User: What stands out on this target is a leucine exposed in a loop, right after a lysine, with charged residues all around. The target is HisIE, a bifunctional enzyme of histidine biosynthesis.
Target sequence: MRPKNSPTSCPKLHFDEKGLIPAVIVDIESGKVLTLCYMNKEAVKKTLETGKVYVFRRSQGRVMQKGEISGHTQTLREIYVDCEENSLLIKVEQKLAACHLGYFTCYFRKFNPQTKQLEIVEEKIFSPEEVYK
The binder is a 65-residue miniprotein.
Starting binder: NEFMREVERILERFSVKTLLELTQMLVRILYRHGGKLSEEEKEMIEEIANMALRIRFRHQRREQQ

In silico complex, binder last:
Amino acid sequence: MRPKNSPTSCPKLHFDEKGLIPAVIVDIESGKVLTLCYMNKEAVKKTLETGKVYVFRRSQGRVMQKGEISGHTQTLREIYVDCEENSLLIKVEQKLAACHLGYFTCYFRKFNPQTKQLEIVEEKIFSPEEVYK
Amino acid sequence: NEFMREVERILERFSVKTLLELTQMLVRILYRHGGKLSEEEKEMIEEIANMALRIRFRHQRREQQ
């Protein structure tokens, strides 16, 4: 319930000591988990303003739109906040494939505890050399 | 639009294997031959590729019942 004396209220997100909040990205139609990413306040703001998912890339030190280079963008549909407001679950419409290695999801390898090996359990949609070069 | 609805109805009849192969082919066309395509043509191919991928997922879910 909103307090009566507040003109508006928004959920408060708890960013960690580096100014980041983790976000699990899920494809809304298939239900498949696509990736785990990190967002700072700017990335969250741009995501809400544009309806396209933005993330903070630690390796590049900046906010980037998911699919910026490939065109495989993620259209925002729903945002869920966990019970402690420490993480997000973002349901998106994924255009084509989320993984830069050519798979629909970044979770395309399954650990086999008997062989102790990773096994590919998804079909490759594209060759990265055709998209990223 | 009516063209894309008709394309979707046709693709619904394709097998899971054929839909995957179509998606792979259309993505290859986009990125290997995209320089010969207008922006409108690229968008159409991209939409059809994505549509084939989505229909494949729906078919796979039905088969898992």
């Amino acid at each position: 319930m909103r307090p009566k004396n507040s003109p508006t209220s928004c959920p408060k997100l708890h960013f960690d000591e580096k100014g980041l909040i983790p976000a699990v990205i899920v494809d809304i139609e298939s239900g498949k988990v696509l990736t785990l990413c990190y967002m700072n306040k700017e990335a969250v703001k741009k995501t809400l303003e544009t309806g396209k998912v933005y993330v903070f890339r630690r390796s590049q030190g900046r906010v980037m739109q998911k699919g910026e280079i490939s065109g495989h963008t993620q259209t925002l549909r729903e945002i869920y906040v966990d019970c402690e407001e420490n993480s997000l679950l973002i349901k998106v419409e994924q255009k084509l494939a989320a993984c830069h290695l050519g798979y629909f999801t970044c979770y395309f390898r399954k650990f086999n505890p008997q062989t102790k090996q990773l096994e590919i359990v998804e079909e490759k949609i594209f060759s990265p050399e055709e998209v990223y070069k | 639009n009516e063209f894309m609805r008709e394309v979707e109805r046709i693709l619904e009849r394709f097998s899971v294997k054929t839909l995957l192969e179509l998606t792979q082919m259309l993505v290859r066309i986009l990125y290997r031959h995209g320089g010969k395509l207008s922006e409108e043509e690229k968008e159409m191919i991209e939409e059809i590729a994505n549509m084939a991928l989505r229909i494949r997922f729906r078919h796979q879910r039905r088969e898992q019942q």
What does the site look like?

Advisor: All structures and binding effects here are computed, not measured. The leucine is the target's L96, beside K95. Around it lie F104, I125 and F126, which are greasy, and the acids D27, E29, E123 and E130. The binder's helices 2 and 3 cover this patch. In the starting model, N50 hydrogen-bonds to the backbone of L96, L53 packs against L96, F104 and I125, and R54 bridges D27 and E29.

User: Step 1 makes two changes on helix 3: N to F at position 50 and F to L at position 57. What happens?

Advisor: Computed binding goes down, so the working design stays as it was. N50 had bonded to the backbone of the target's L96, while F57 lay against K32 and F104. With both changed, the model no longer places the binder reliably. Phenylalanine cannot make N50's side-chain hydrogen bond, a likely factor, but the pair doesn't show which change matters.

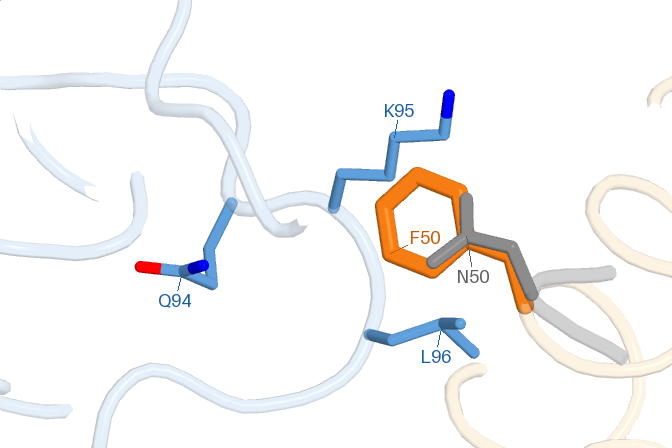
N to F at binder position 50, near the target's Q94, K95 and L96, with the old side chain gray, the new one orange and the target blue. The close-ups each come from a single predicted structure, whose polar contacts are dashed; some don't hold up in repeat predictions, and the text doesn't count them.

User: Step 2 keeps F to L at position 57 but pairs it with R to T at position 58, also on helix 3.

Advisor: Computed binding hardly moves, and neither change is kept. L57 still touches the target's F104 but loses K32. T58 is too short and uncharged to replace R58's salt bridge with E29, and E46 also loses its packing on K95. The contacts don't explain why these losses cost so little.

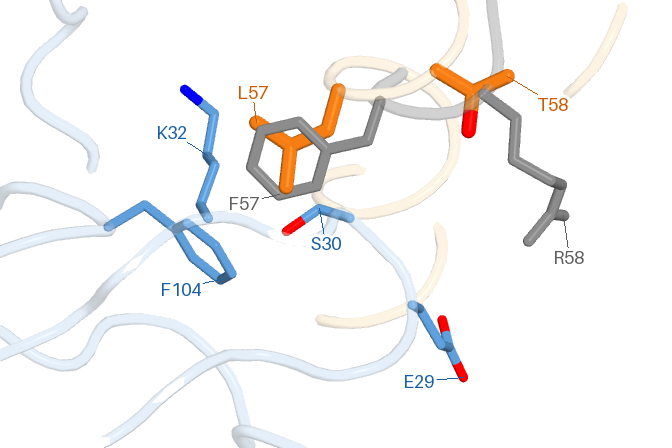
F to L at position 57 and R to T at position 58, near the target's E29, S30, K32 and F104.

User: Step 3 combines R to K at position 28, on helix 2, with N to F at position 50.

Advisor: Computed binding goes down again, and the working design is unchanged. R28 had paired with the target's E130, and N50 had held the L96 backbone. The new model gives no trustworthy placement for either replacement. Lysine keeps the positive charge, so F50 is the likelier suspect, though this step cannot prove it.

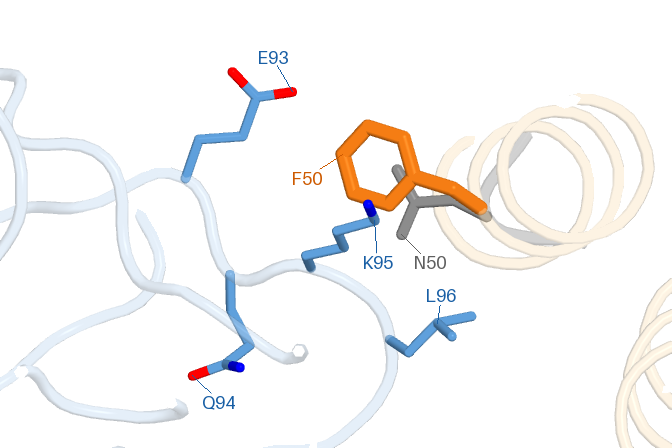
N to F at position 50, near the target's E93, Q94, K95 and L96.

User: Step 4 has three changes: T to V at position 23 and R to Y at position 28 on helix 2, and R to L at position 54 on helix 3.

Advisor: The prediction is worse, and all three are dropped. T23 made only slight contact with I125, but R28 bridged E130, and R54 bridged D27 and E29 while bonding to the backbone of Q94. The set removes two positive charges facing target acids, which probably hurts. No dependable docking remains from which to divide the blame.

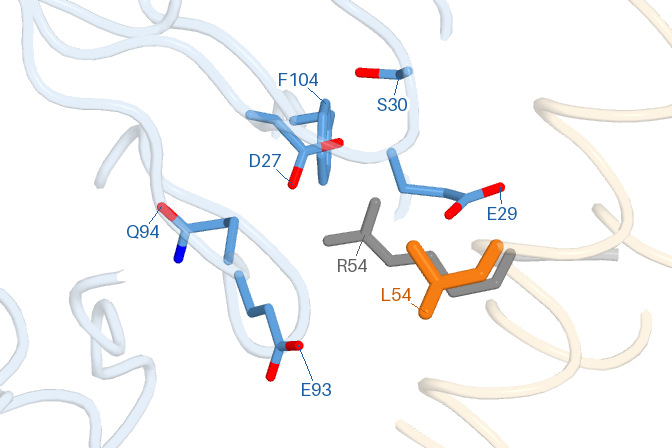
R to L at position 54, near the target's D27, E29, S30, E93, Q94 and F104.

User: Step 5 changes helix 3 at three places: R to Q at position 54, F to Y at position 57 and R to Y at position 61.

Advisor: Computed binding stays about level, so nothing is carried forward. Q54 loses the salt bridges but still hydrogen-bonds to the target's D27 and the backbone of S30. Y57 keeps K32 and F104 and adds a hydrogen bond to E122, whereas Y61 finds no lasting partner. Elsewhere, L53 loses L96. The new polar contacts may offset the lost charge pairs.

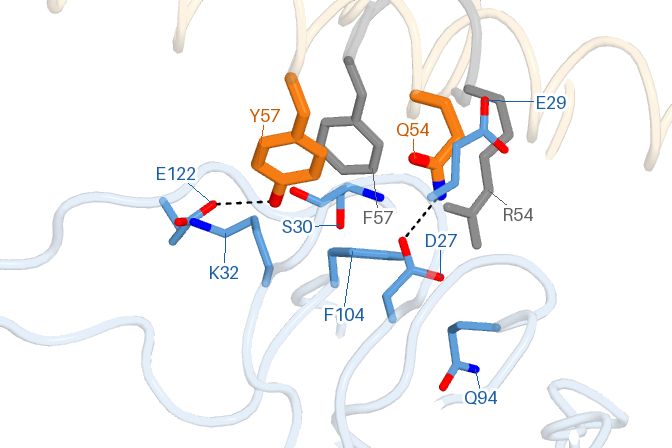
R to Q at position 54 and F to Y at position 57, near the target's D27, E29, S30, K32, Q94, F104 and E122.

User: Step 6 makes Y to L at position 31, on helix 2, and R to K at position 56, on helix 3.

Advisor: Up goes computed binding, and both changes join the working design. Y31 had bonded to H72 and the backbone of S70 and packed on V131. L31 gives up those hydrogen bonds and packs on F126 and V131 instead. K56 now forms a salt bridge with the target's E123, where R56 only packed. Greasy contact at 31 and the charge pair at 56 may both help, but their shares are unknown.

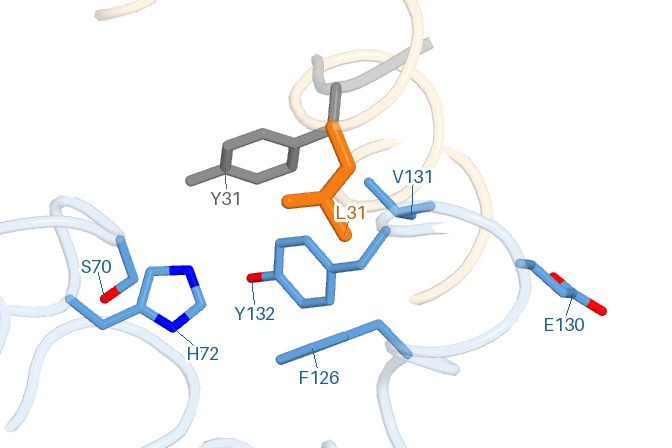
Y to L at position 31, near the target's S70, H72, F126, E130, V131 and Y132.

User: In step 7, N to T at position 50 is the only change.

Advisor: Computed binding goes down, and N50 stays. T50 still bonds to the backbone of the target's L96 but no longer packs on its side chain. Nearby, L53 also loses L96, and R54 loses its bridge to D27. The smaller side chain probably fills this spot less well.

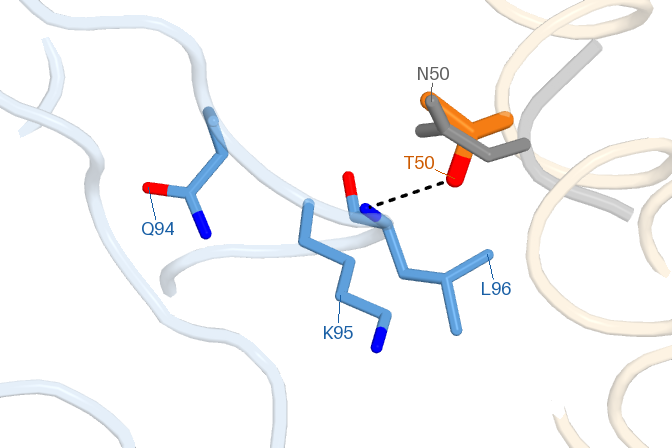
N to T at position 50, near the target's Q94, K95 and L96.

User: Step 8 is another single change, R to N at position 54.

Advisor: This one lowers computed binding, so R54 remains. The arginine had bridged D27 and E29, bonded to the backbone of Q94 and packed on F104. N54 only packs on E29. Asparagine is shorter and uncharged, a likely reason for the drop. The longer Q54 of step 5 still reached D27, though it came with other changes.

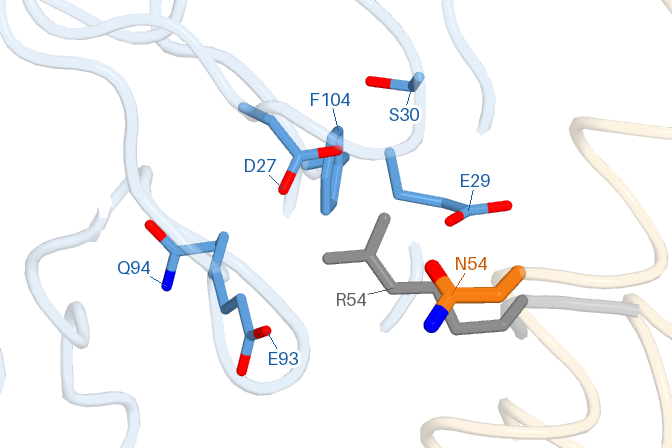
R to N at position 54, near the target's D27, E29, S30, E93, Q94 and F104.

User: Step 9 puts polar residues on helix 2: L to Q at position 20 and L to E at position 31.

Advisor: The pair takes computed binding down and is set aside. Q20 keeps its packing on the target's E123 and adds a hydrogen bond. E31 swaps F126 for the backbone of S127, and its negative charge lies close to E130. That repulsion is a plausible cause, although the two changes were never separated.

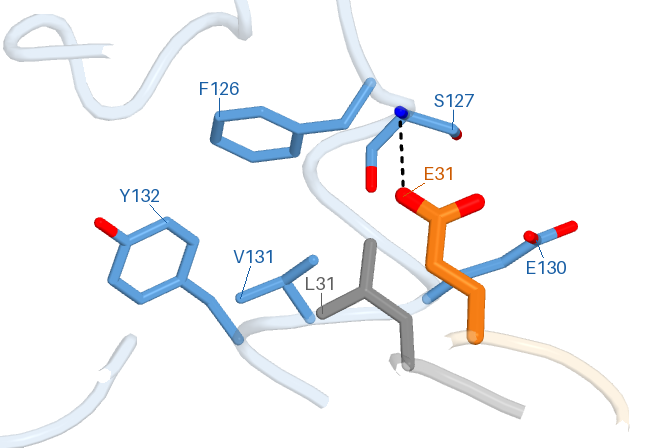
L to E at position 31, near the target's F126, S127, E130, V131 and Y132.

User: Step 10 tries R to K at position 32, at the edge of helix 2.

Advisor: There is no real shift in computed binding, and R32 is retained. In the working design it made only slight contact with the target's E130, and K32 makes none that lasts. With so little contact to lose, a flat result is unsurprising.

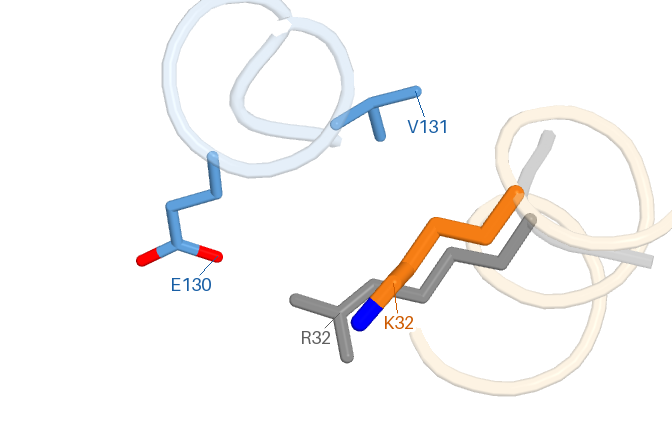
R to K at position 32, near the target's E130 and V131.

User: Step 11 changes all three helices: E to K at position 12, M to F at position 25 and E to L at position 46.

Advisor: Computed binding goes up, and all three are carried forward. Neither position 12 nor 25 has a steady target contact before or after. At 46, a salt bridge with the target's K95 gives way to packing on G71, K95 and L96, while the binder's E43 takes over the bridge to K95. Greasy L46 suits L96, a likely gain, but the other two changes may contribute.

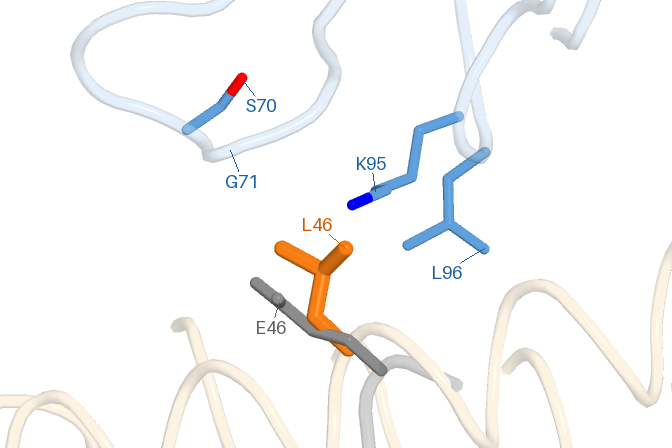
E to L at position 46, near the target's S70, G71, K95 and L96.

User: Step 12 returns to N to F at position 50, now alone.

Advisor: Computed binding falls sharply, so N50 stays. It had packed on the target's K95 and L96 and bonded to the L96 backbone. With F50, the predicted docking becomes unreliable. A bulky side chain that cannot form that bond probably doesn't suit this spot, which strengthens the suspicion from steps 1 and 3.

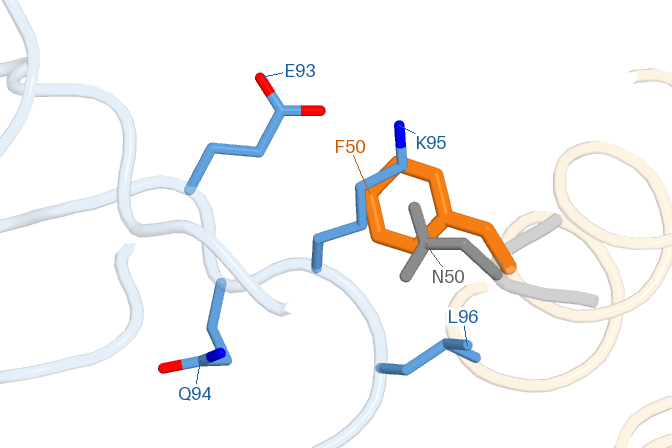
N to F at position 50, near the target's E93, Q94, K95 and L96.

User: Step 13 is A to K at position 49, next door on helix 3.

Advisor: Here too computed binding drops a long way, and A49 is kept. The small alanine packed on the target's L96. Lysine is long and charged, a poor match for a close greasy contact, and the model loses confidence in how the binder sits.

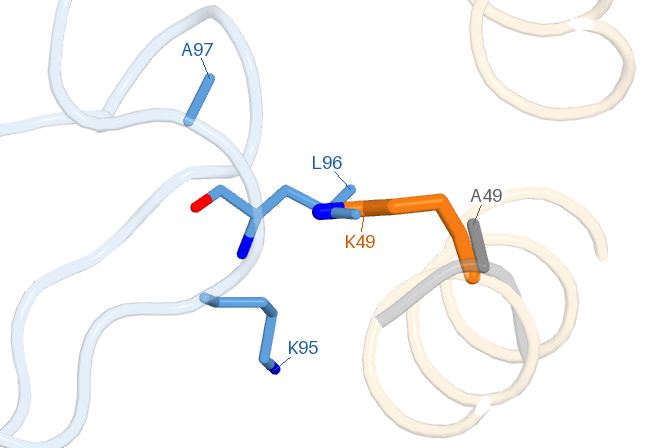
A to K at position 49, laid onto the earlier design's pose, near the target's K95, L96 and A97.

User: Step 14 makes L to Y at position 53, in the middle of helix 3.

Advisor: Computed binding goes up, and Y53 enters the working design. L53 had packed on the target's L96 and I125. Y53 keeps I125 and trades L96 for F104, where a larger aromatic ring may fit well. Around it, Q60 gains a hydrogen bond to E123, while R61 loses its bridge to E29.

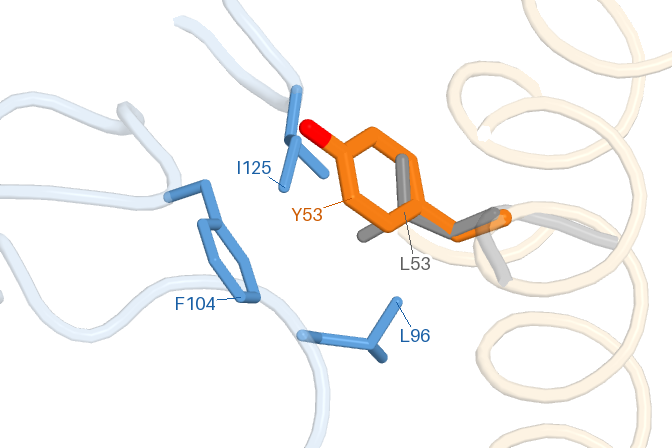
L to Y at position 53, near the target's L96, F104 and I125.

User: Step 15 tries N to T at position 50 again, on this newer design.

Advisor: Computed binding goes down, as it did in step 7, and N50 stays. T50 still packs on the target's K95 but loses both the packing on L96 and the bond to its backbone. Y53 picks up L96 as L46 lets go of it. The lost hydrogen bond is a likely cost.

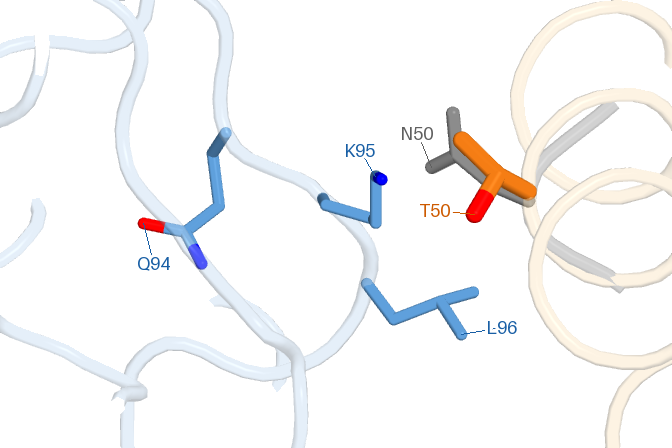
N to T at position 50, near the target's Q94, K95 and L96.

User: Step 16 pairs that same N to T at position 50 with Q to R at position 64, near the end of helix 3.

Advisor: The fall in computed binding is large, and neither change is kept. T50 shows the same losses at L96 as before. Neither Q64 nor R64 has a steady target contact, so the contacts don't explain why the pair fares worse than T50 alone.

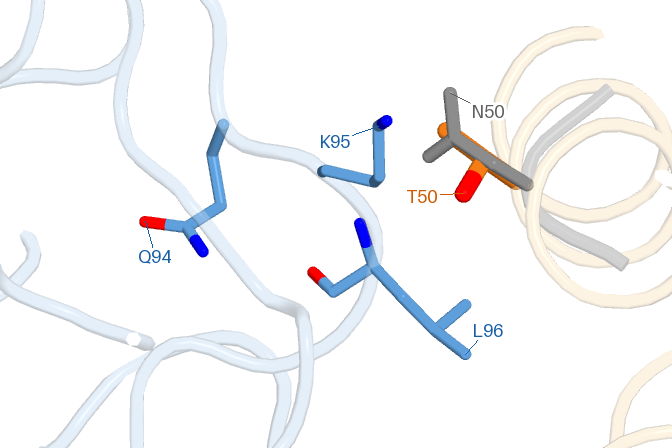
N to T at position 50, near the target's Q94, K95 and L96.

User: Which design stands at the end?

Advisor: It is the one from step 14, with L31, K56, K12, F25, L46 and Y53. Its computed binding is far above the starting design's, and its predicted interface is confident.
Final binder: NEFMREVERILKRFSVKTLLELTQFLVRILLRHGGKLSEEEKEMILEIANMAYRIKFRHQRREQQ

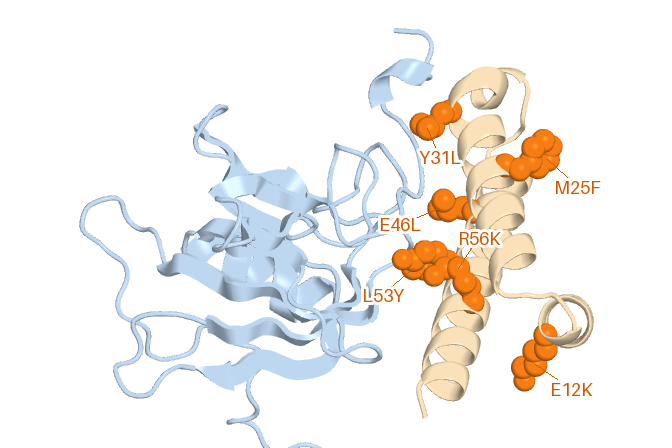
The whole final complex, target pale blue and binder pale orange, with the side chains that differ from the start as orange spheres.

User: So what does this target want from a binder?

Advisor: Around the target's L96, the predictions favor a close fit on helix 3. They favor asparagine at 50, since F and T fail there each time, and small alanine at 49 rather than lysine. Leucine at 46 looks good, though it arrived with two other changes.

At 53, beside F104 and I125, they favor tyrosine over leucine, and that change was tested alone. Facing D27 and E29, position 54 wants a long side chain that can bond to them: arginine beats asparagine, while glutamine held level only in company.

Near F126 and V131, position 31 seems to want a greasy side chain. Leucine came in with a gain and glutamate with a loss, each alongside another change. Lysine at 56 and arginine at 28 pair with E123 and E130, but neither position was tested alone. Positions 32 and 57 look more tolerant.

What to avoid is bulk at 50, a long charged side chain against L96, and negative charge near E130.